Target, a CENP-V/GFA domain-containing protein from Marinobacter (possibly just one domain): MSYEIEGRLGPIFNCHCSKCRRWHGAAFRTRASIRSDQFRWLSGEHNLTPYASSENVTKYFCKTCGSPLISTYKDRPEVVGIPLGGLEGDIEGEPEAHIFTGSKASWHQITDLLPQFDNWPNSESRVRDTND

Starting binder, a 119-residue nanobody: EVQLQESGGGLVQAGGSLRLSCAASGRTFLTYEMGWFRQAPGKEREFVAEIEVRHGRTYYADSVKGRFTISRDNAKNTVYLQMNSLKPEDTAVYYCAAILLDELGFHYWGQGTQVTVSS

Predicted complex (target, then binder):
Amino acid sequence: MSYEIEGRLGPIFNCHCSKCRRWHGAAFRTRASIRSDQFRWLSGEHNLTPYASSENVTKYFCKTCGSPLISTYKDRPEVVGIPLGGLEGDIEGEPEAHIFTGSKASWHQITDLLPQFDNWPNSESRVRDTND
Amino acid sequence: EVQLQESGGGLVQAGGSLRLSCAASGRTFLTYEMGWFRQAPGKEREFVAEIEVRHGRTYYADSVKGRFTISRDNAKNTVYLQMNSLKPEDTAVYYCAAILLDELGFHYWGQGTQVTVSS
């Protein structure tokens, strides 16, 4: 199961929301968004398994290995959510901020100097997403 | 929320130099990248140069590499474009652009400043 991203990622965030932590089994999800025209499947698309995380958010994972792959958004069909942990090769960029820190795991301490936000940094409240 | 003000445009002879400035104001802590695009009459707006606010990495269009230099004054939230060895084909309206810390990193635009290079 593989895919390719053309061009640059959007800003990279460490998302501490409870659904991100649960989905990845981790203290946070390191993620970026891209436009759908930057994304294409290379192989293994038949192993793609959708999961309706909410009415708005569909998460995809590999049925063979269980890896989280991408997320898609009904209200923003041009957006693809990308967890960086599964990407191969060198990635241009670094995390810029922690988001949804109100749901941060109690056993994890943020030790970097990145800005911390309870929600998205440049909040458009109509685009609030509980699965990021 | 973030406002961009360009300055420094004008008329210059081919081979000459010009320095553009773009000052950001408002919620400037949200700026992720700042840079310059340009648009000549009858053409699409094209990328010129960008600089990352936090890390300082710079990016240039092939057409300006070696002639233009982008830099940033962190204390003033101001980005500069030093344009050397100017050519008539550099004539355009130059727009300051910023990418904010949002989901897709869309560009926010200034109003533009005219650069005219005469031969």
């Amino acid at each position: 199961m593989s895919y390719e991203i053309e061009g640059r990622l959007g800003p990279i965030f460490n998302c501490h929301c409870s659904k991100c932590r649960r989905w990845h089994g981790a203290a946070f999800r390191t993620r970026a968004s891209i436009r759908s025209d930057q994304f294409r499947w290379l192989s293994g698309e038949h192993n793609l398994t959708p999961y309706a995380s909410s009415e708005n958010v569909t998460k995809y994972f590999c049925k063979t290995c269980g890896s989280p792959l991408i997320s898609t958004y009904k209200d923003r069909p041009e957006v693809v959510g990308i967890p960086l942990g599964g990407l191969e090769g060198d990635i241009e960029g670094e995390p810029e901020a922690h988001i949804f820190t109100g749901s941060k795991a109690s056993w994890h301490q943020i030790t970097d100097l990145l800005p911390q936000f309870d929600n998205w940094p440049n909040s458009e409240s109509r685009v609030r997403d509980t699965n990021d | 929320e973030v406002q961009l003000q360009e300055s420094g445009g004008g008329l210059v002879q081919a081979g000459g130099s010009l320095r553009l400035s773009c000052a950001a104001s408002g919620r400037t802590f949200l700026t992720y990248e700042m840079g310059w695009f340009r648009q000549a009459p009858g053409k699409e707006r094209e990328f010129v140069a960008e600089i990352e606010v936090r890390h300082g990495r710079t990016y240039y269009a092939d057409s300006v590499k070696g002639r233009f230099t982008i830099s940033r004054d962190n204390a003033k939230n101001t980005v500069y474009l030093q344009m050397n060895s100017l050519k008539p084909e550099d004539t355009a309206v130059y727009y300051c652009a910023a990418i904010l810390l949002d989901e897709l990193g869309f560009h926010y635009w200034g109003q533009g400043t005219q650069v005219t290079v005469s031969s």

The target site combines strand residues F13, S33, I34, R35 and V79 with loop residues 8–11, 92–96, L114, P115, F117, P121 and N122. Both chains are numbered sequentially, without an antibody scheme.

All structures and outcomes here are computed, and none has been checked by experiment. Each candidate carries binder mutations made on the template, the best design so far. The first template is the starting nanobody, which has no reliable placement on the target.

## Candidate 1

L30->R/R54->Y, in CDR1 and CDR2, ranks lower than the template. One mutation adds a positive charge and the other trades one for a ring. Neither design docks convincingly, so contacts offer no explanation.

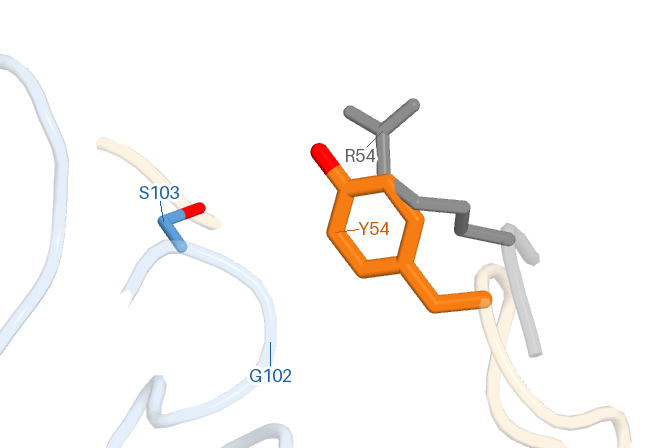
R54->Y near target G102 and S103, with the old side chain gray, the new one orange and target residues blue. Here and below, any dashes link polar atoms that lie close in one sampled model; the text counts only contacts that most of the models share.

## Candidate 2

R27->W/R57->H, also in CDR1 and CDR2, underperforms in silico. Two flexible cations give way to aromatic rings, and the binding mode stays undefined.

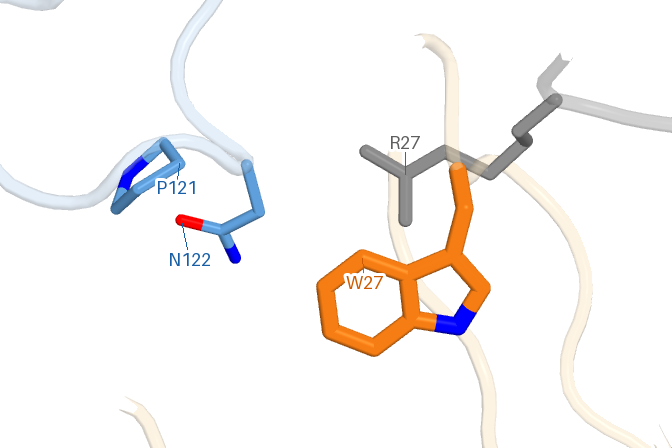
R27->W beside target P121 and N122.

## Candidate 3

L30->I in CDR1 is predicted to diminish binding. The side chain remains hydrophobic but branches closer to the backbone; without a dependable pose, the cause is unclear.

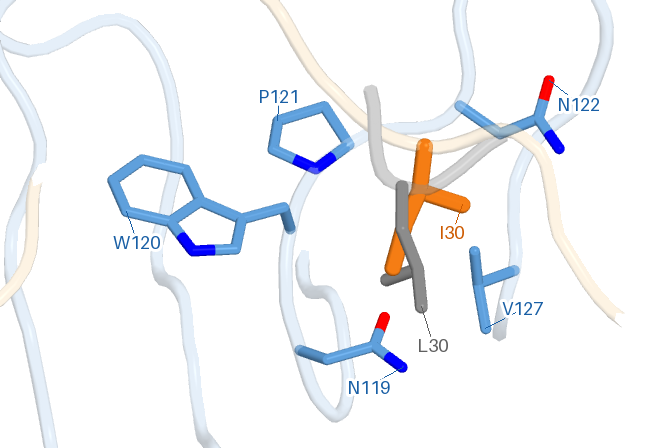
L30->I near target W120, P121 and N122.

## Candidate 4

With D102->R in CDR3, predicted affinity decreases. Reversing the charge leaves the nanobody without a settled position.

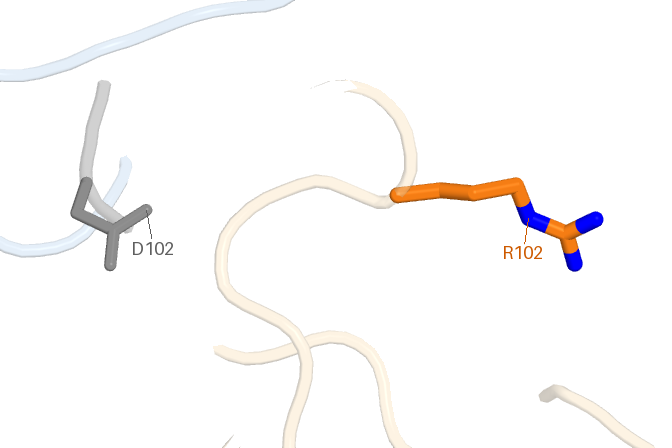
D102->R, with no target residue close enough to show.

## Candidate 5

L100->Y/D102->Q, both in CDR3, ranks lower. An added ring and a neutral amide in place of the acid still yield no credible complex. The starting sequence remains the template.

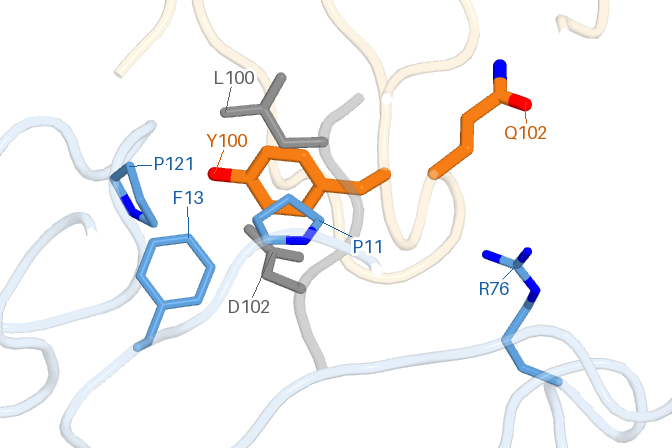
L100->Y/D102->Q near target P11, F13, R76 and P121.

## Candidate 6

H55->Y/D102->S, in CDR2 and CDR3, outperforms the template in silico by a wide margin and replaces it. A defined pose emerges. Binder Y55 lies against target E94, P95 and E96 and hydrogen-bonds to the P95 backbone, while binder S102 only grazes target P11, F13 and S125.

Tyrosine suits such a loop, offering a flat face for proline and a hydroxyl for polar partners. The small, neutral serine may simply be easy to accommodate. Since the mutations arrive together, neither can take sole credit.

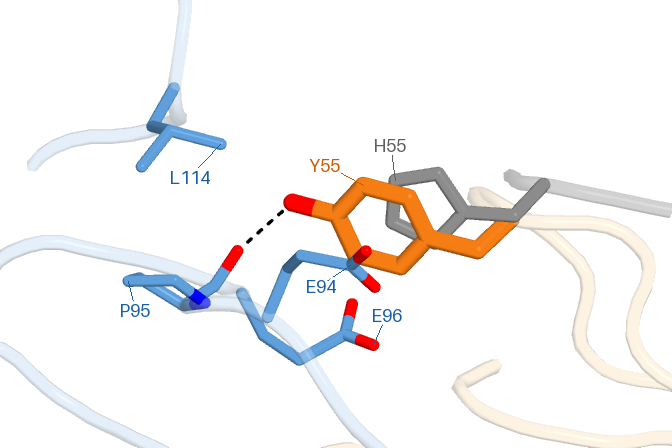
H55->Y with target E94, P95, E96 and L114.

## Candidate 7

G105->D/H107->G, in CDR3, ranks far lower. In the template, binder G105 brushes target P11 and R128, and H107 has no lasting partner; in the candidate, the pose becomes uncertain. Moving a glycine changes where a loop can bend, which may disturb CDR3.

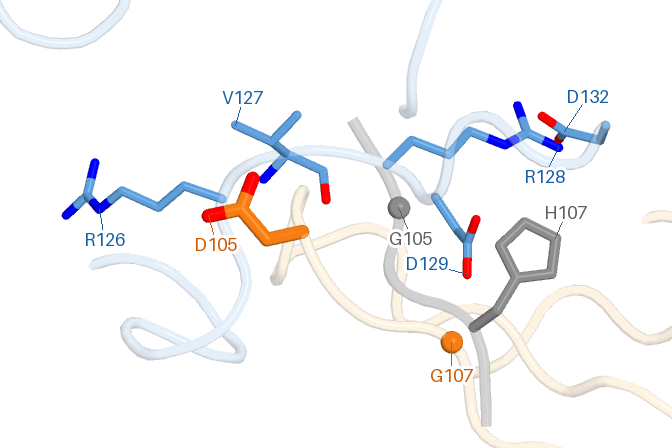
G105->D/H107->G near target R126, R128 and D129.

## Candidate 8

Predicted affinity decreases sharply with L30->F/L104->K, in CDR1 and CDR3. Binder L30 normally rests on target F117 and P121, and L104 on target S33 and I34. With a bulkier ring at one patch and a charge at the other, the nanobody no longer docks reliably. Either mutation could be responsible.

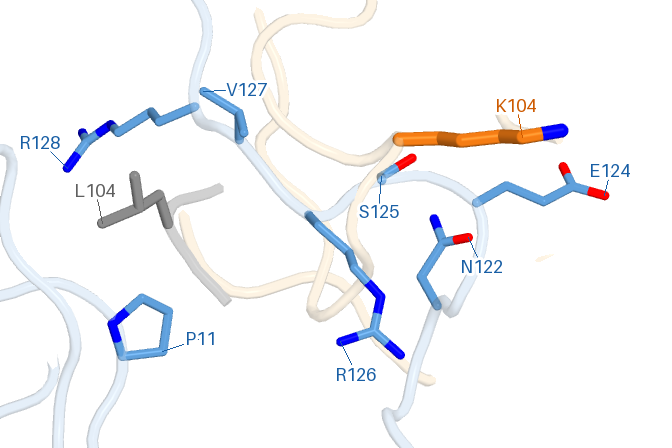
L104->K near target P11, N122 and R128.

## Candidate 9

Y59->S in CDR2 underperforms heavily in silico. The template's tyrosine leans on target R8, and with serine the pose is no longer dependable. Serine keeps a hydroxyl but lacks the ring and its reach, suggesting that aromatic cover for the arginine matters.

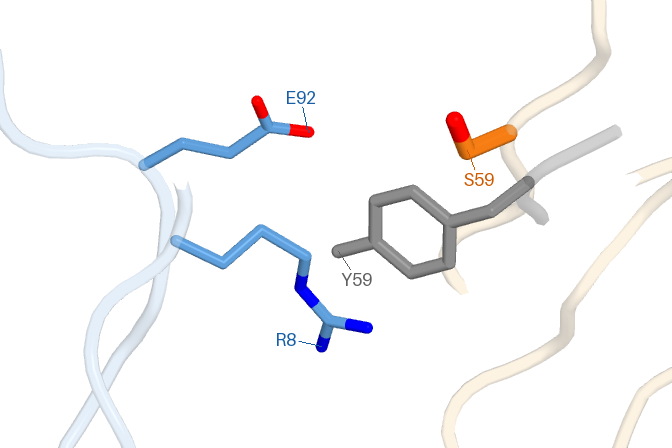
Y59->S with target R8 and E92.

## Candidate 10

L30->E in CDR1 is predicted to diminish binding greatly. A carboxylate replaces the leucine that meets target F117 and P121, and the defined pose is lost. Burying charge on this nonpolar patch is probably costly. Shape may count too, since isoleucine also ranks lower in the starting design.

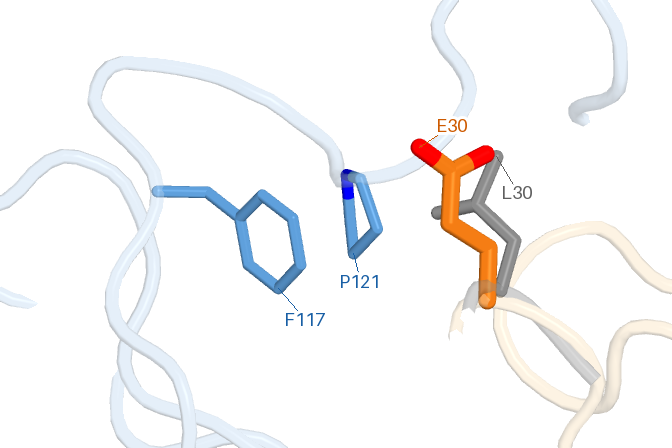
L30->E beside target F117 and P121.

## Candidate 11

Y55->R in CDR2 ranks lower. Of the tyrosine's partners, arginine keeps only target E94. Neighboring binder R54 takes over the hydrogen bond to the target P95 backbone and gains a salt bridge to E94, but leaves P115; binder F106 also parts from target S125. Although the loop is acidic, it appears to favor a ring at position 55 over another cation.

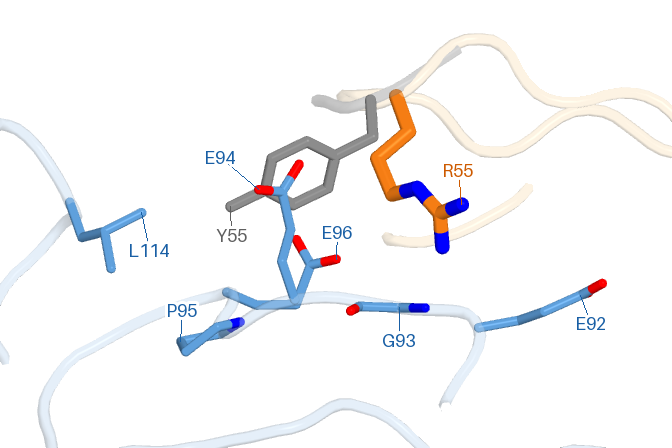
Y55->R along target E92 to E96, with L114.

## Candidate 12

E33->D/F106->L, in CDR1 and CDR3, falls far lower in the ranking. The template's E33 forms a salt bridge with target R8, and its F106 contacts target S125. Both side chains shrink, and the placement becomes doubtful. Aspartate may keep the charge while losing the reach, but the effect cannot be separated from removal of the ring.

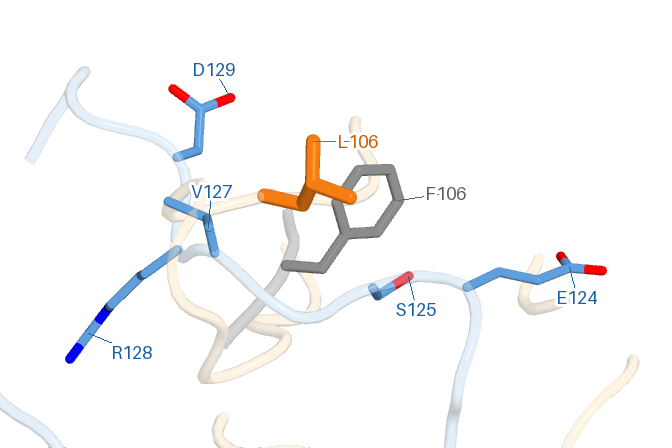
F106->L near target E124, S125 and R128.

## Candidate 13

I99->F in CDR3 strongly underperforms in silico. The isoleucine has no persistent target partner, yet phenylalanine leaves the complex ill-defined. Lost contacts do not account for this. The template is still candidate 6.

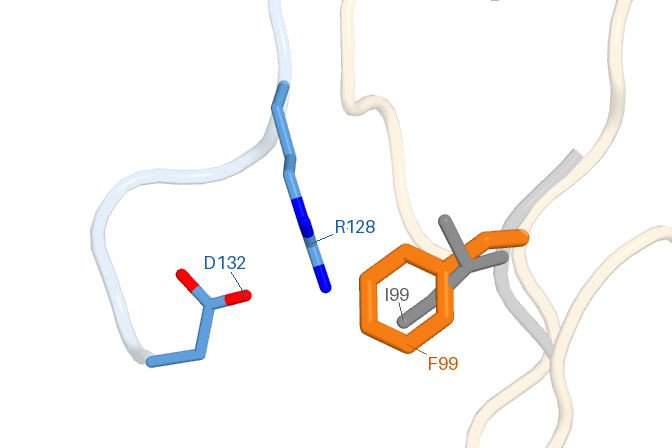
I99->F near target R128 and D132.

## Candidate 14

E33->L in CDR1 is predicted to boost binding and is carried forward. The salt bridge to target R8 becomes a nonpolar contact with the same residue, and the pose shifts. Binder Y32 gains target G10 and R54 gains target E96, while binder E103 loses its salt bridge to target R31 and its hydrogen bond and packing with target S33.

Arginine has a hydrocarbon stem that leucine can lie against. The charge at position 33 thus seems dispensable, though the benefit may come from the overall repositioning.

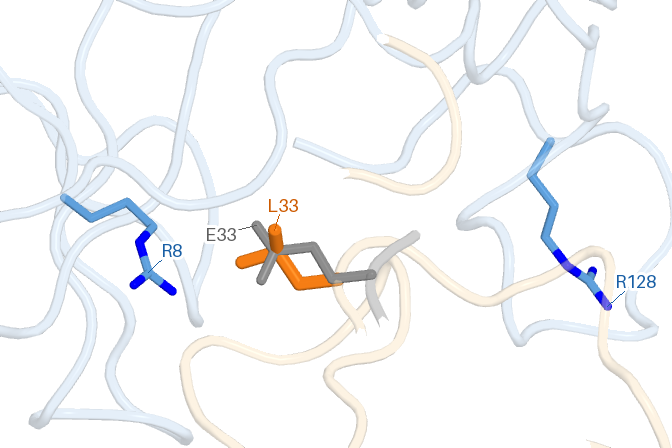
E33->L with target R8 and R128.

## Candidate 15

Y32->F in CDR1 ranks far lower than the template. The tyrosine covers target G10, P11 and E96, and removing just its hydroxyl leaves no trustworthy pose. No hydrogen bond from that group to the target is evident, so the contacts do not explain the size of the drop.

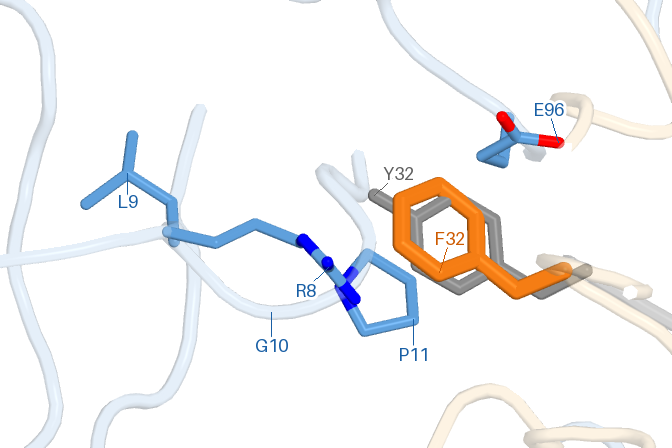
Y32->F with target G10, P11 and E96.

## Candidate 16

With L100->F in CDR3, predicted affinity decreases. Leucine only skims target P11, and phenylalanine skims both P11 and N122, while binder L30 also reaches target N122. The larger ring finds no snug fit, and these small additions do not reveal why it fares worse.

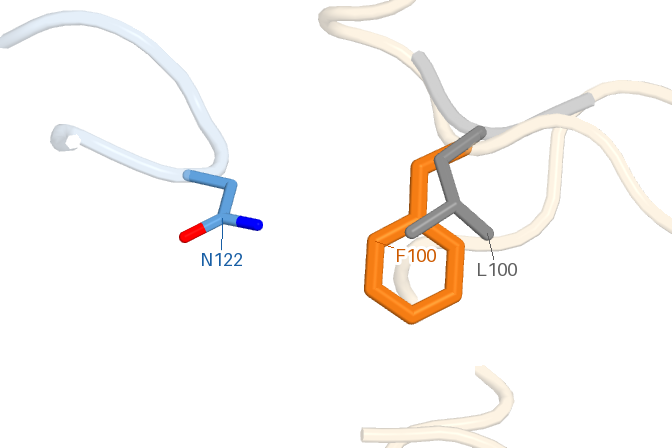
L100->F beside target N122.

## Candidate 17

Y32->F/F106->Y, in CDR1 and CDR3, ranks higher and becomes the template. Binder F32 keeps the tyrosine's contacts with target G10, P11 and E96, and binder L101 gains target P11. Neither ring at position 106 touches the target consistently.

Since Y32->F alone ranks far lower on the same template, F106->Y makes the difference here, perhaps indirectly through the shape of CDR3. Its effect without F32 is untested.

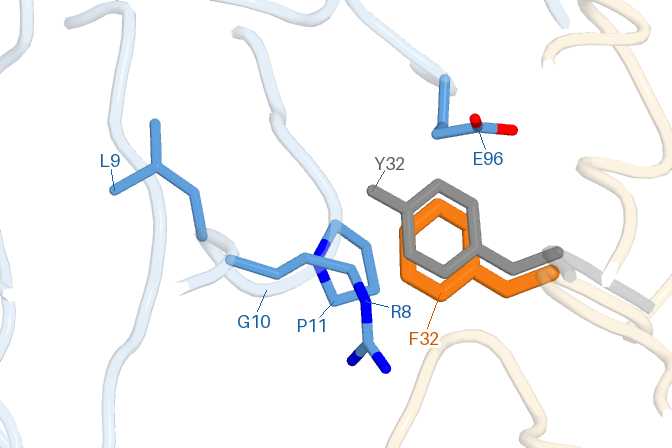
Y32->F against target G10, P11 and E96.

## Candidate 18

I99->Y in CDR3 outperforms the template in silico and is kept. Isoleucine makes only glancing contact with target R8, whereas tyrosine settles against target P11. Around target R8, binder E52 gains a salt bridge and Y59 gains packing and a hydrogen bond.

The ring appears to complement the proline while CDR2 closes around the arginine. Aromatic bulk alone is an incomplete explanation, given the poor showing of I99->F on an earlier template. The hydroxyl, the shifted pose or the intervening mutations may make the difference.

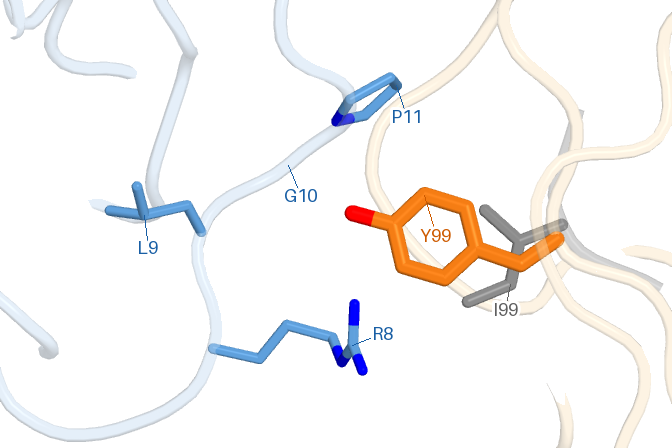
I99->Y with target R8, L9, G10 and P11.

## The resulting design

Candidate 18 is the best overall: EVQLQESGGGLVQAGGSLRLSCAASGRTFLTFLMGWFRQAPGKEREFVAEIEVRYGRTYYADSVKGRFTISRDNAKNTVYLQMNSLKPEDTAVYYCAAYLLSELGYHYWGQGTQVTVSS

It carries Y32->F/E33->L/H55->Y/I99->Y/D102->S/F106->Y, ranks far higher than the start and has a confidently predicted interface.

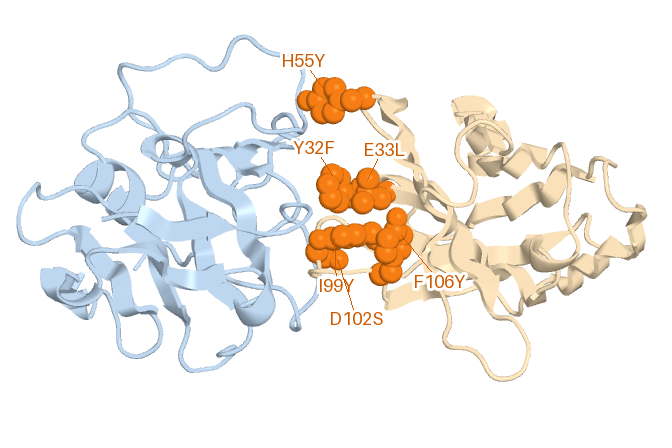
The final complex, with the target pale blue, the binder pale orange and the mutated side chains as orange spheres.

## What the target favors

Around target R8, the predictions favor mixed chemistry: binder E50 and E52 supply salt bridges, Y59 a ring and a hydrogen bond, and L33 a nonpolar surface. Target P11 is covered by the rings of binder F32 and Y99 and by L101, which also reaches target F13, E96 and P121.

At the target's acidic 94–96 loop, the preferred arrangement is tyrosine at binder position 55, flanked by R54 and R57, which pair with target E96 and E94 respectively. Hydrophobic side chains serve elsewhere: binder F29 and L30 meet target F117, and L104 lies on target residues 33–35. A small serine at binder position 102 fits beside target N122.

The predictions disfavor replacing binder L30, especially with an acid, cutting Y59 down to serine, or placing arginine at 55 or phenylalanine at 100. Lysine at 104 and the glycine shift from 105 to 107 are suspect, though tested only as paired mutations. Positions 32, 99 and 106 call for attention to context: F32 is favored only alongside Y106, and a ring at 99 only as tyrosine in the later template.